# Substitutions in an antibody Fv against a DUF2007 protein

The target is a DUF2007 domain-containing protein from Rhodospirillales.

Target sequence: MKELLRSNDVILINWLQVLLKNDGIDTVVFDEYTSVMEGSLGAIQRHIMVSSNQYLNAWKLIKEAGKADQLD

Starting Fv, numbered sequentially along each chain: VH: DVQLVESGGGLVQPGGSRKLSCAASGFKFKKSEMHWVRQAPEMGLEWVAYISSSGSEKYYGDTVKGRFTISRDNPKNTLFLQMTSLRSEDTAMYYCARTPILPADSGGAMDYWGQGTSVTVSS VL: NIMLTQSPSSLAVSAGERVTMSCKSTQSLLLSFNGKSDLAWYQQKPGQSPKLLIYWASTRASGVPDRFTGSGSGTDFTLTINSVQPEDLAVYYCHQYYSYWTFGGGTKLEIK

Folding the sequences together gives this model.
Amino acid sequence: MKELLRSNDVILINWLQVLLKNDGIDTVVFDEYTSVMEGSLGAIQRHIMVSSNQYLNAWKLIKEAGKADQLD
Amino acid sequence: DVQLVESGGGLVQPGGSRKLSCAASGFKFKKSEMHWVRQAPEMGLEWVAYISSSGSEKYYGDTVKGRFTISRDNPKNTLFLQMTSLRSEDTAMYYCARTPILPADSGGAMDYWGQGTSVTVSS
Amino acid sequence: NIMLTQSPSSLAVSAGERVTMSCKSTQSLLLSFNGKSDLAWYQQKPGQSPKLLIYWASTRASGVPDRFTGSGSGTDFTLTINSVQPEDLAVYYCHQYYSYWTFGGGTKLEIK
């Protein structure tokens, strides 16, 4: 599995999963918690993971959907 | 005005190495994906390599994988192709081409091509 | 690997005639989310680098004359030149950017 992108925007993450799935690309999302002991409200970074053999196709699909700014 | 100018071609012996450059101007180079595409004499187009706008992702055609390396220097608006272990079948005109990041501009197609630089691999 | 087969390999027509050429893909190039196909057409005039004509199978690139029309979806694509001009002497390539990047073998257009 290779990380496609990370975001704290739940709506974007869910939308991207649906978009990728509709074109046959399976993804897994996992949460990364920032420590709350530092007084932050806990930025939850969500990581979209995709298999390495689908990574380029997922990348290109996100770009064609107008979301290239979420990559890199 | 968009410009892509390739350089660094020439005559090279089999097994040799050569580094091609592509100088870009007239657009936001760091916001573009870049390709190398080659064309052997009197032959069709063959995709050679791709690099993402940041340089983080690189992909190669099967015929050059392991021998060629694409790279970019975004501050200097320059794309490179390092070629090694050159063979006679690598003899071609080498073009650099861009894909704009905005899909409405060209969908993902290569909307601007340089004039090419010629590489000849010969004894 | 997606292969593109172009036909015919060459043809010759008189100026003003209608020309049709084909590009077939071994796999569908159709994107589900927008209904577009990731296929482009390029024109390469003698001694020149390729120039983008059509992307998304049927969208003309900026500055491309109306006589150039792309059609088709999925696996079967057509480039049509409705009234061929002398300056249309070129090789025409199809190109897929759905999965990696692949070019067709080209169709050479000559003007009698």

None of these antibodies was made or tested; all structures and binding effects are computed predictions.

## Candidate 1

Heavy-chain Tyr50Val replaced a CDR-H2 residue that grazed target Trp59, and light-chain Tyr97Ala replaced a CDR-L3 residue whose backbone hydrogen-bonded to target Lys60. The target was predicted to find this a looser partner than the parent, here the starting Fv, which was kept. The complex could not be modelled reliably, leaving the cause unclear.

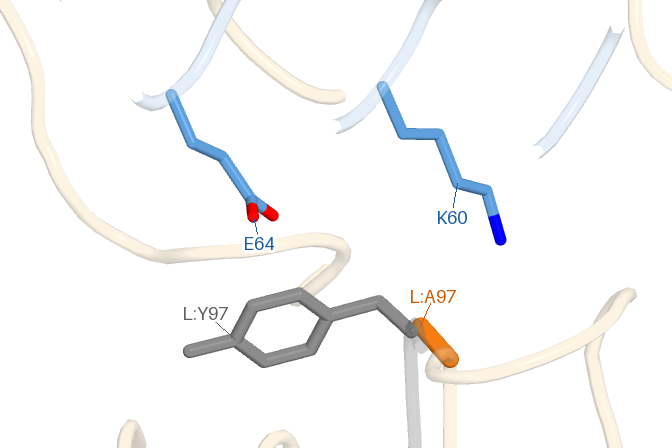
Light-chain Tyr97Ala near target Lys60 and Glu64, with the old side chain gray, the new one orange and target residues blue. Only one of the repeated predictions is pictured each time, with dashes for its possible hydrogen bonds; only those that persist from model to model count as bonds in the text.

## Candidate 2

Heavy-chain Ser54Phe removed a CDR-H2 hydrogen bond to target Asp72, while light-chain Trp101Phe shrank a CDR-L3 ring lying against target Leu56 and Lys60. The pair yielded a much looser predicted binder and was dropped. No dependable structure emerged, though phenylalanine lacks serine's hydroxyl and covers less surface than tryptophan.

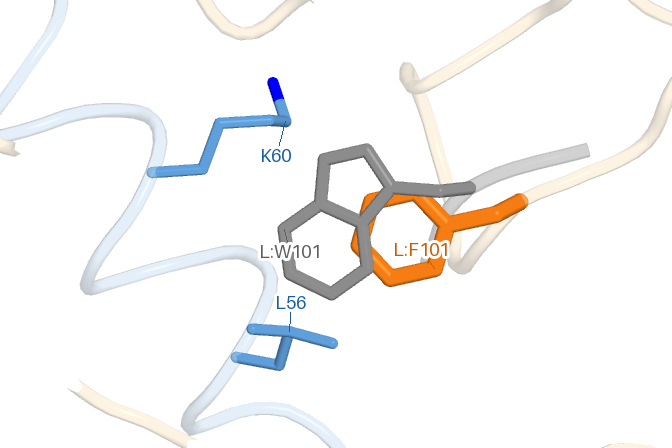
Light-chain Trp101Phe with target Leu56 and Lys60.

## Candidate 3

Heavy-chain Ser54Lys and Ser56Gly replaced two serines that hydrogen-bonded to target Asp72. The variant was predicted to roughly preserve affinity, and the parent stayed. Lys54 rested against the aspartate, while Gly56 made no lasting contact. These hydrogen bonds therefore seemed dispensable, perhaps because the target's terminal residue is exposed to water.

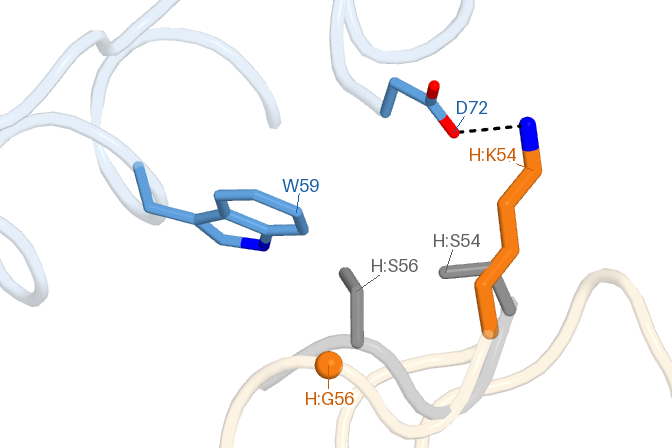
Heavy-chain Ser54Lys and Ser56Gly with target Trp59 and Asp72.

## Candidate 4

Heavy-chain Tyr59Asp replaced a CDR-H2 ring resting on target Leu56, and light-chain Tyr98Phe altered one that brushed target Asn57 and Lys60. Relative to the parent, they made a poorer predicted binder and were discarded. The binding geometry was uncertain, but a small, charged aspartate would plausibly cover leucine badly.

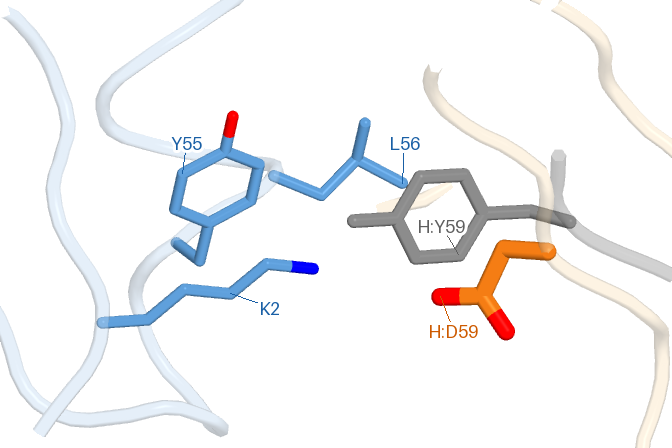
Heavy-chain Tyr59Asp with target Lys2, Tyr55 and Leu56.

## Candidate 5

Heavy-chain Glu33Ile removed a CDR-H1 carboxylate that formed a salt bridge with target Lys63 and a hydrogen bond with target Trp59. Heavy-chain Thr99Ser trimmed a CDR-H3 residue just touching the same lysine. The target was expected to find this a far looser partner, so the parent remained. No trustworthy model resulted, but isoleucine can supply neither polar interaction.

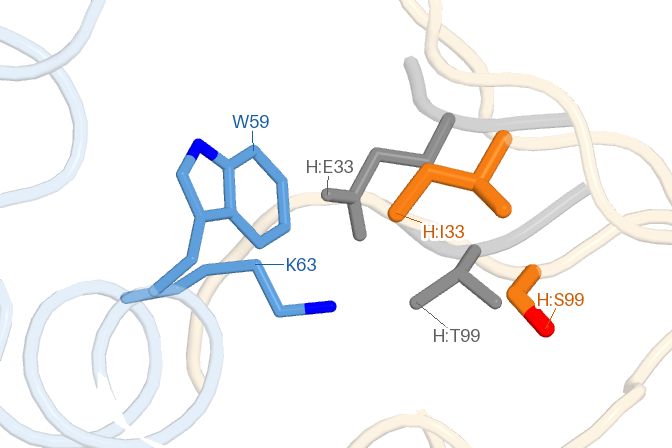
Heavy-chain Glu33Ile and Thr99Ser with target Trp59 and Lys63.

## Candidate 6

Heavy-chain Glu33Ser removed the same carboxylate, and heavy-chain Pro103Leu replaced a CDR-H3 proline lying against target Glu64 and Gly66. These yielded a far looser predicted binder and were dropped. Placement was again unreliable. Two large setbacks involving Glu33 suggested that its charge mattered, although losing proline could also have loosened the loop.

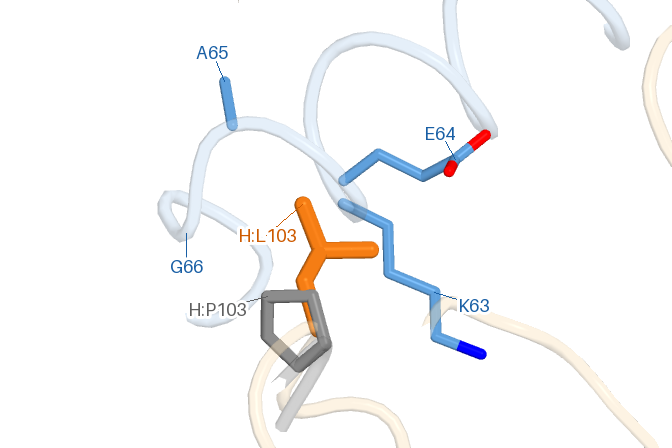
Heavy-chain Pro103Leu, overlaid on the parent's pose, with target Lys63, Glu64, Ala65 and Gly66.

## Candidate 7

Heavy-chain Ile101Met changed a CDR-H3 contact with target Ala68. Light-chain Phe33Tyr added a hydroxyl to a CDR-L1 ring nestled among target Leu19, Leu61, Glu64 and Ala65. The variant was predicted to lower affinity and was set aside.

Met101 only skimmed target Lys63 and Ala68. Tyr33 gained a backbone hydrogen bond to target Asp23 but lost contact with Leu61 and Glu64, and contacts from heavy-chain Pro103 and light-chain Leu31 also slipped. The hydroxyl may have fitted this largely nonpolar patch poorly.

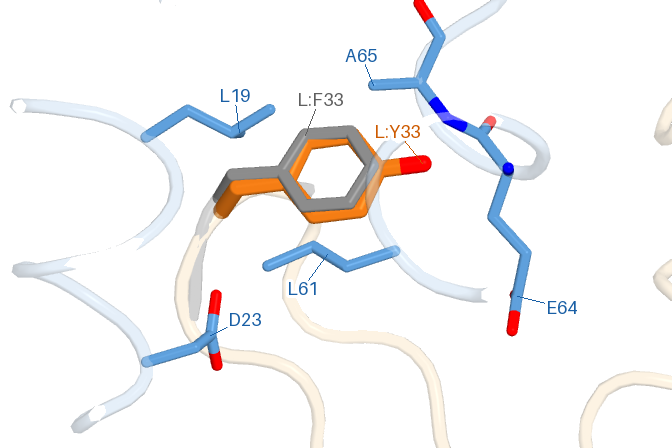
Light-chain Phe33Tyr with target Leu19, Asp23, Leu61, Glu64 and Ala65.

## Candidate 8

Heavy-chain Thr99Glu and Gly108Leu changed CDR-H3, where the threonine had grazed target Lys63 and the glycine had made no lasting contact. Relative to the parent, they made a better predicted binder, which became the new parent.

Glu99 formed a second salt bridge to target Lys63, and Leu108 lay against target Lys60, Lys63 and Glu64. Such charged residues have hydrocarbon stems that leucine can cover. Together, these gains apparently outweighed lost contacts with target Trp59 and Ala68.

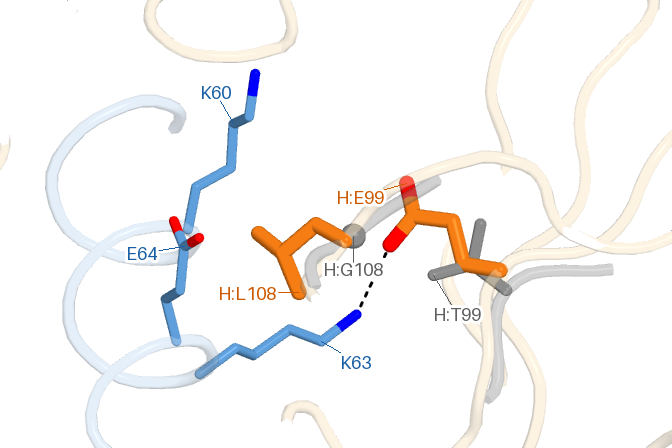
Heavy-chain Gly108Leu and Thr99Glu with target Lys60, Lys63 and Glu64.

## Candidate 9

Heavy-chain Ser53Gly replaced a serine at the fringe of target Asp72. Light-chain Ser32Asn replaced one hydrogen-bonded to the backbone of target Asn22 and, through both backbone and side chain, to target Asp23. The target was predicted to find this a tighter partner, and both substitutions were carried forward.

Gly53 remained marginal, and Asn32 lost the side-chain bond to target Asp23. Heavy-chain Glu33 and Ser52 re-engaged target Trp59, and heavy-chain Ser54 bonded to Asp72, while light-chain Ser99 released target Asn57. The benefit may have come indirectly, through loops settling differently.

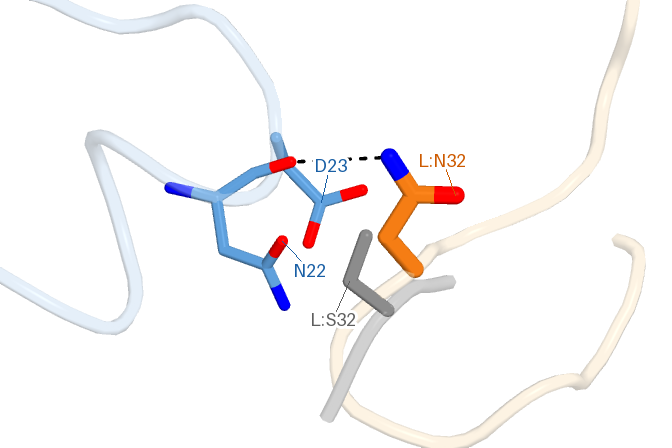
Light-chain Ser32Asn with target Asn22 and Asp23.

## Candidate 10

Heavy-chain Tyr50Asp and Gly53Ala changed residues in faint contact with target Trp59 and Asp72, respectively. They yielded a predicted binder about equivalent to the parent, which was retained. Asp50 had no persistent partner, and Ala53 stayed peripheral. Small gains at target Asp72 and Asn57 may have balanced losses at Lys63.

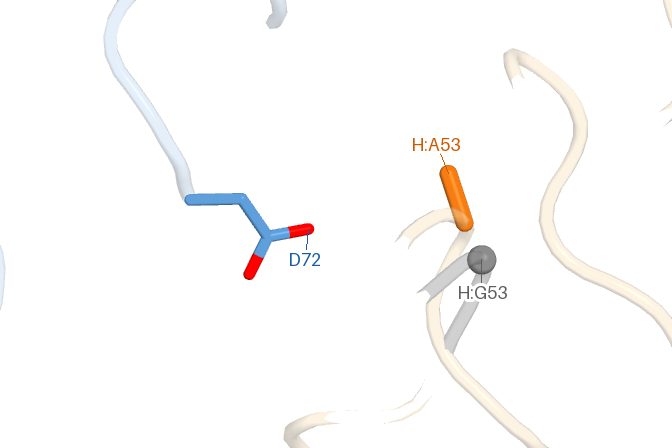
Heavy-chain Gly53Ala with target Asp72.

## Candidate 11

Heavy-chain Tyr59Glu replaced the ring on target Leu56, while light-chain Asp38Ser removed a negative charge close to target Glu64. The variant was predicted to lower affinity and was not kept.

Glu59 still touched target Leu56, Ser38 brushed Glu64, and light-chain Leu31 lost target Leu61. Relieving repulsion should help in principle, so trading an aromatic ring for a carboxylate was the likelier cost.

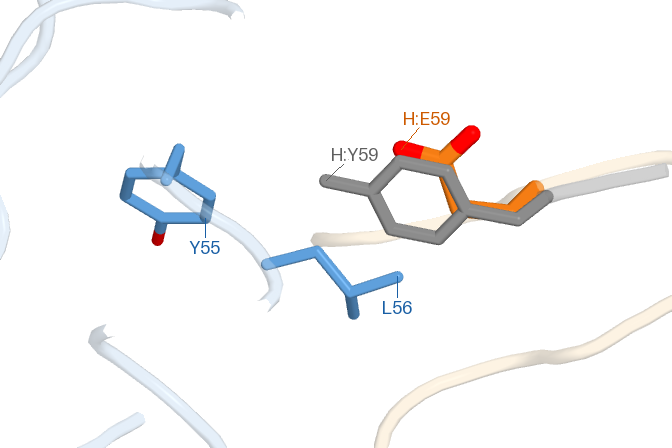
Heavy-chain Tyr59Glu with target Tyr55 and Leu56.

## Candidate 12

Heavy-chain Tyr59Ile and light-chain Trp101Tyr changed two rings that contacted target Leu56; the tryptophan also touched target Lys60. Relative to the parent, they made a poorer predicted binder and were discarded.

Ile59 scarcely reached target Leu56, and Tyr101 kept only Lys60. Heavy-chain Tyr50 picked up the leucine, but CDR-H2 lost contacts with target Trp59 and Asp72. Smaller side chains probably covered Leu56 less well, consistent with earlier substitutions at both positions.

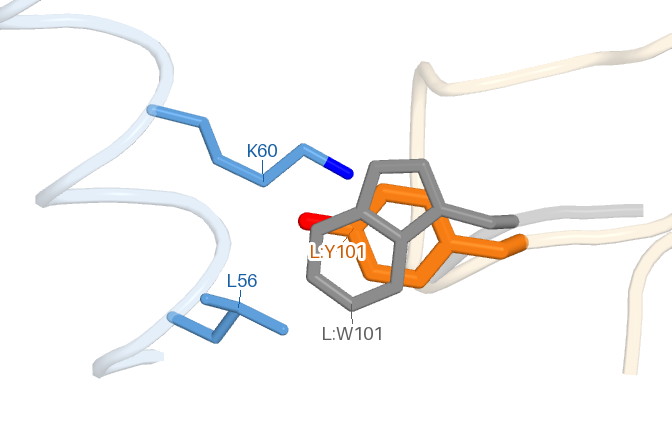
Light-chain Trp101Tyr with target Leu56 and Lys60.

## Candidate 13

Heavy-chain Gly53Ser restored the original serine near target Asp72, and light-chain Leu31Asp replaced a CDR-L1 leucine touching target Leu61. The target was expected to find this a far looser partner, and the parent stood. No reliable arrangement was obtained. Since earlier parents had accommodated the serine, suspicion fell on placing aspartate near target Asp23 and Glu64.

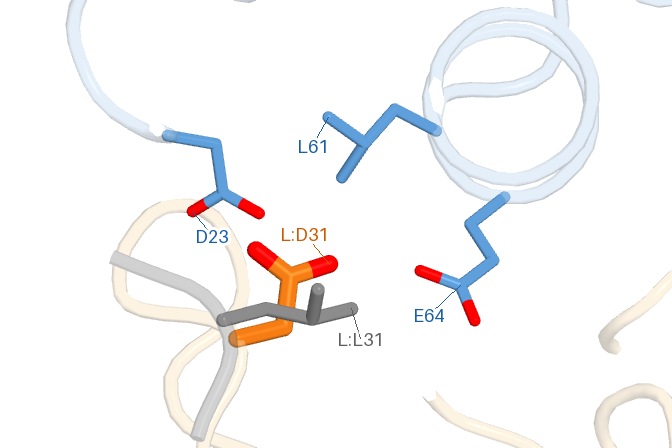
Light-chain Leu31Asp with target Asp23, Leu61 and Glu64.

## Candidate 14

Light-chain Leu31Lys replaced the same leucine against target Leu61, and light-chain Tyr97Val changed the residue whose backbone bonded to target Lys60. The pair yielded a tighter predicted binder and became the parent.

Lys31 formed a salt bridge with target Glu64, while Val97 kept the backbone bond, which needs no aromatic ring. On the heavy chain, Tyr50 gained a hydrogen bond to target Trp59, and Glu99 and Ile101 settled against target Lys63 and Ala68. Charge complementarity would explain the contrast with aspartate at position 31, although valine may have contributed.

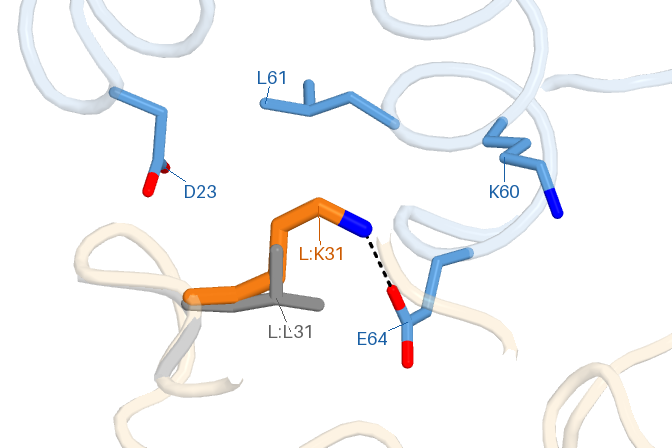
Light-chain Leu31Lys with target Asp23, Lys60, Leu61 and Glu64.

## Candidate 15

Light-chain Lys31Tyr removed the salt bridge to target Glu64, and light-chain Phe33Thr replaced the ring among target Leu19, Leu61, Glu64 and Ala65. The variant was predicted to lower affinity sharply and was dropped.

Tyr31 lay against target Asp23, Leu61 and Glu64. Thr33 added hydrogen bonds to target Asp23 and the Leu19 backbone but, of the ring's four neighbours, kept only Leu19. The preceding heavy-chain gains vanished. New hydrogen bonds apparently could not repay the lost charge pair and nonpolar contact.

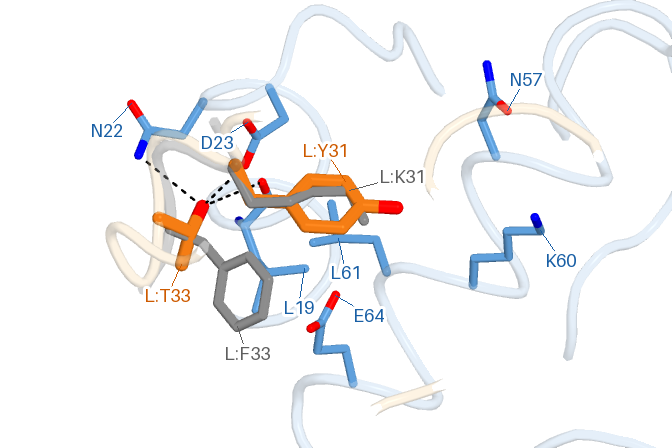
Light-chain Lys31Tyr and Phe33Thr with target Leu19, Asn22, Asp23, Asn57, Lys60, Leu61 and Glu64.

## What the predictions favor

Candidate 14 was the best design, with a confidently modelled interface and far better predicted binding than the starting Fv. It carried heavy-chain Ser53Gly, Thr99Glu and Gly108Leu, and light-chain Leu31Lys, Ser32Asn and Tyr97Val.

Final sequence: VH: DVQLVESGGGLVQPGGSRKLSCAASGFKFKKSEMHWVRQAPEMGLEWVAYISGSGSEKYYGDTVKGRFTISRDNPKNTLFLQMTSLRSEDTAMYYCAREPILPADSGLAMDYWGQGTSVTVSS VL: NIMLTQSPSSLAVSAGERVTMSCKSTQSLLKNFNGKSDLAWYQQKPGQSPKLLIYWASTRASGVPDRFTGSGSGTDFTLTINSVQPEDLAVYYCHQVYSYWTFGGGTKLEIK

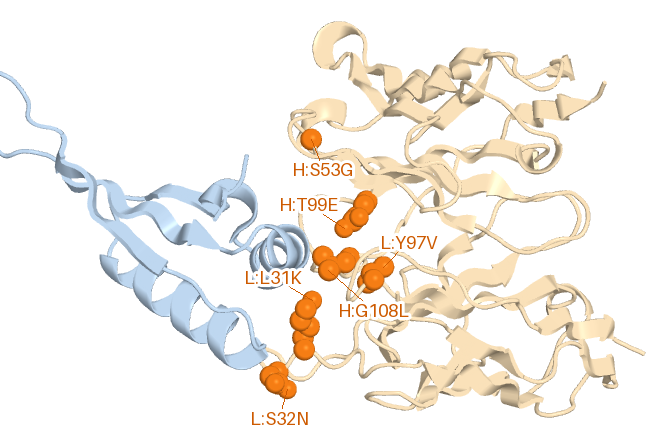
The final complex, with the target pale blue, the Fv pale orange and side chains that differ from the start as orange spheres.

Substitutions always came in pairs, so individual preferences remain inferences. The predictions favored matching the charges on the target helix bearing Lys63 and Glu64: glutamates at heavy-chain 33 and 99 for the former, and lysine at light-chain 31 for the latter. Leucine at heavy-chain 108 covered the stems alongside them.

They also favored aromatic cover, with heavy-chain Tyr59 and light-chain Trp101 over target Leu56, and light-chain Phe33 against target Leu19, Leu61 and Ala65. Backbone hydrogen bonds from light-chain 97 and 100 held target Lys60, while the serine bonds to target Asp72 seemed more negotiable.

The changes to avoid, on these predictions, were removing the heavy-chain Glu33 carboxylate, putting an acid at light-chain 31, and making those three aromatic residues smaller or more polar.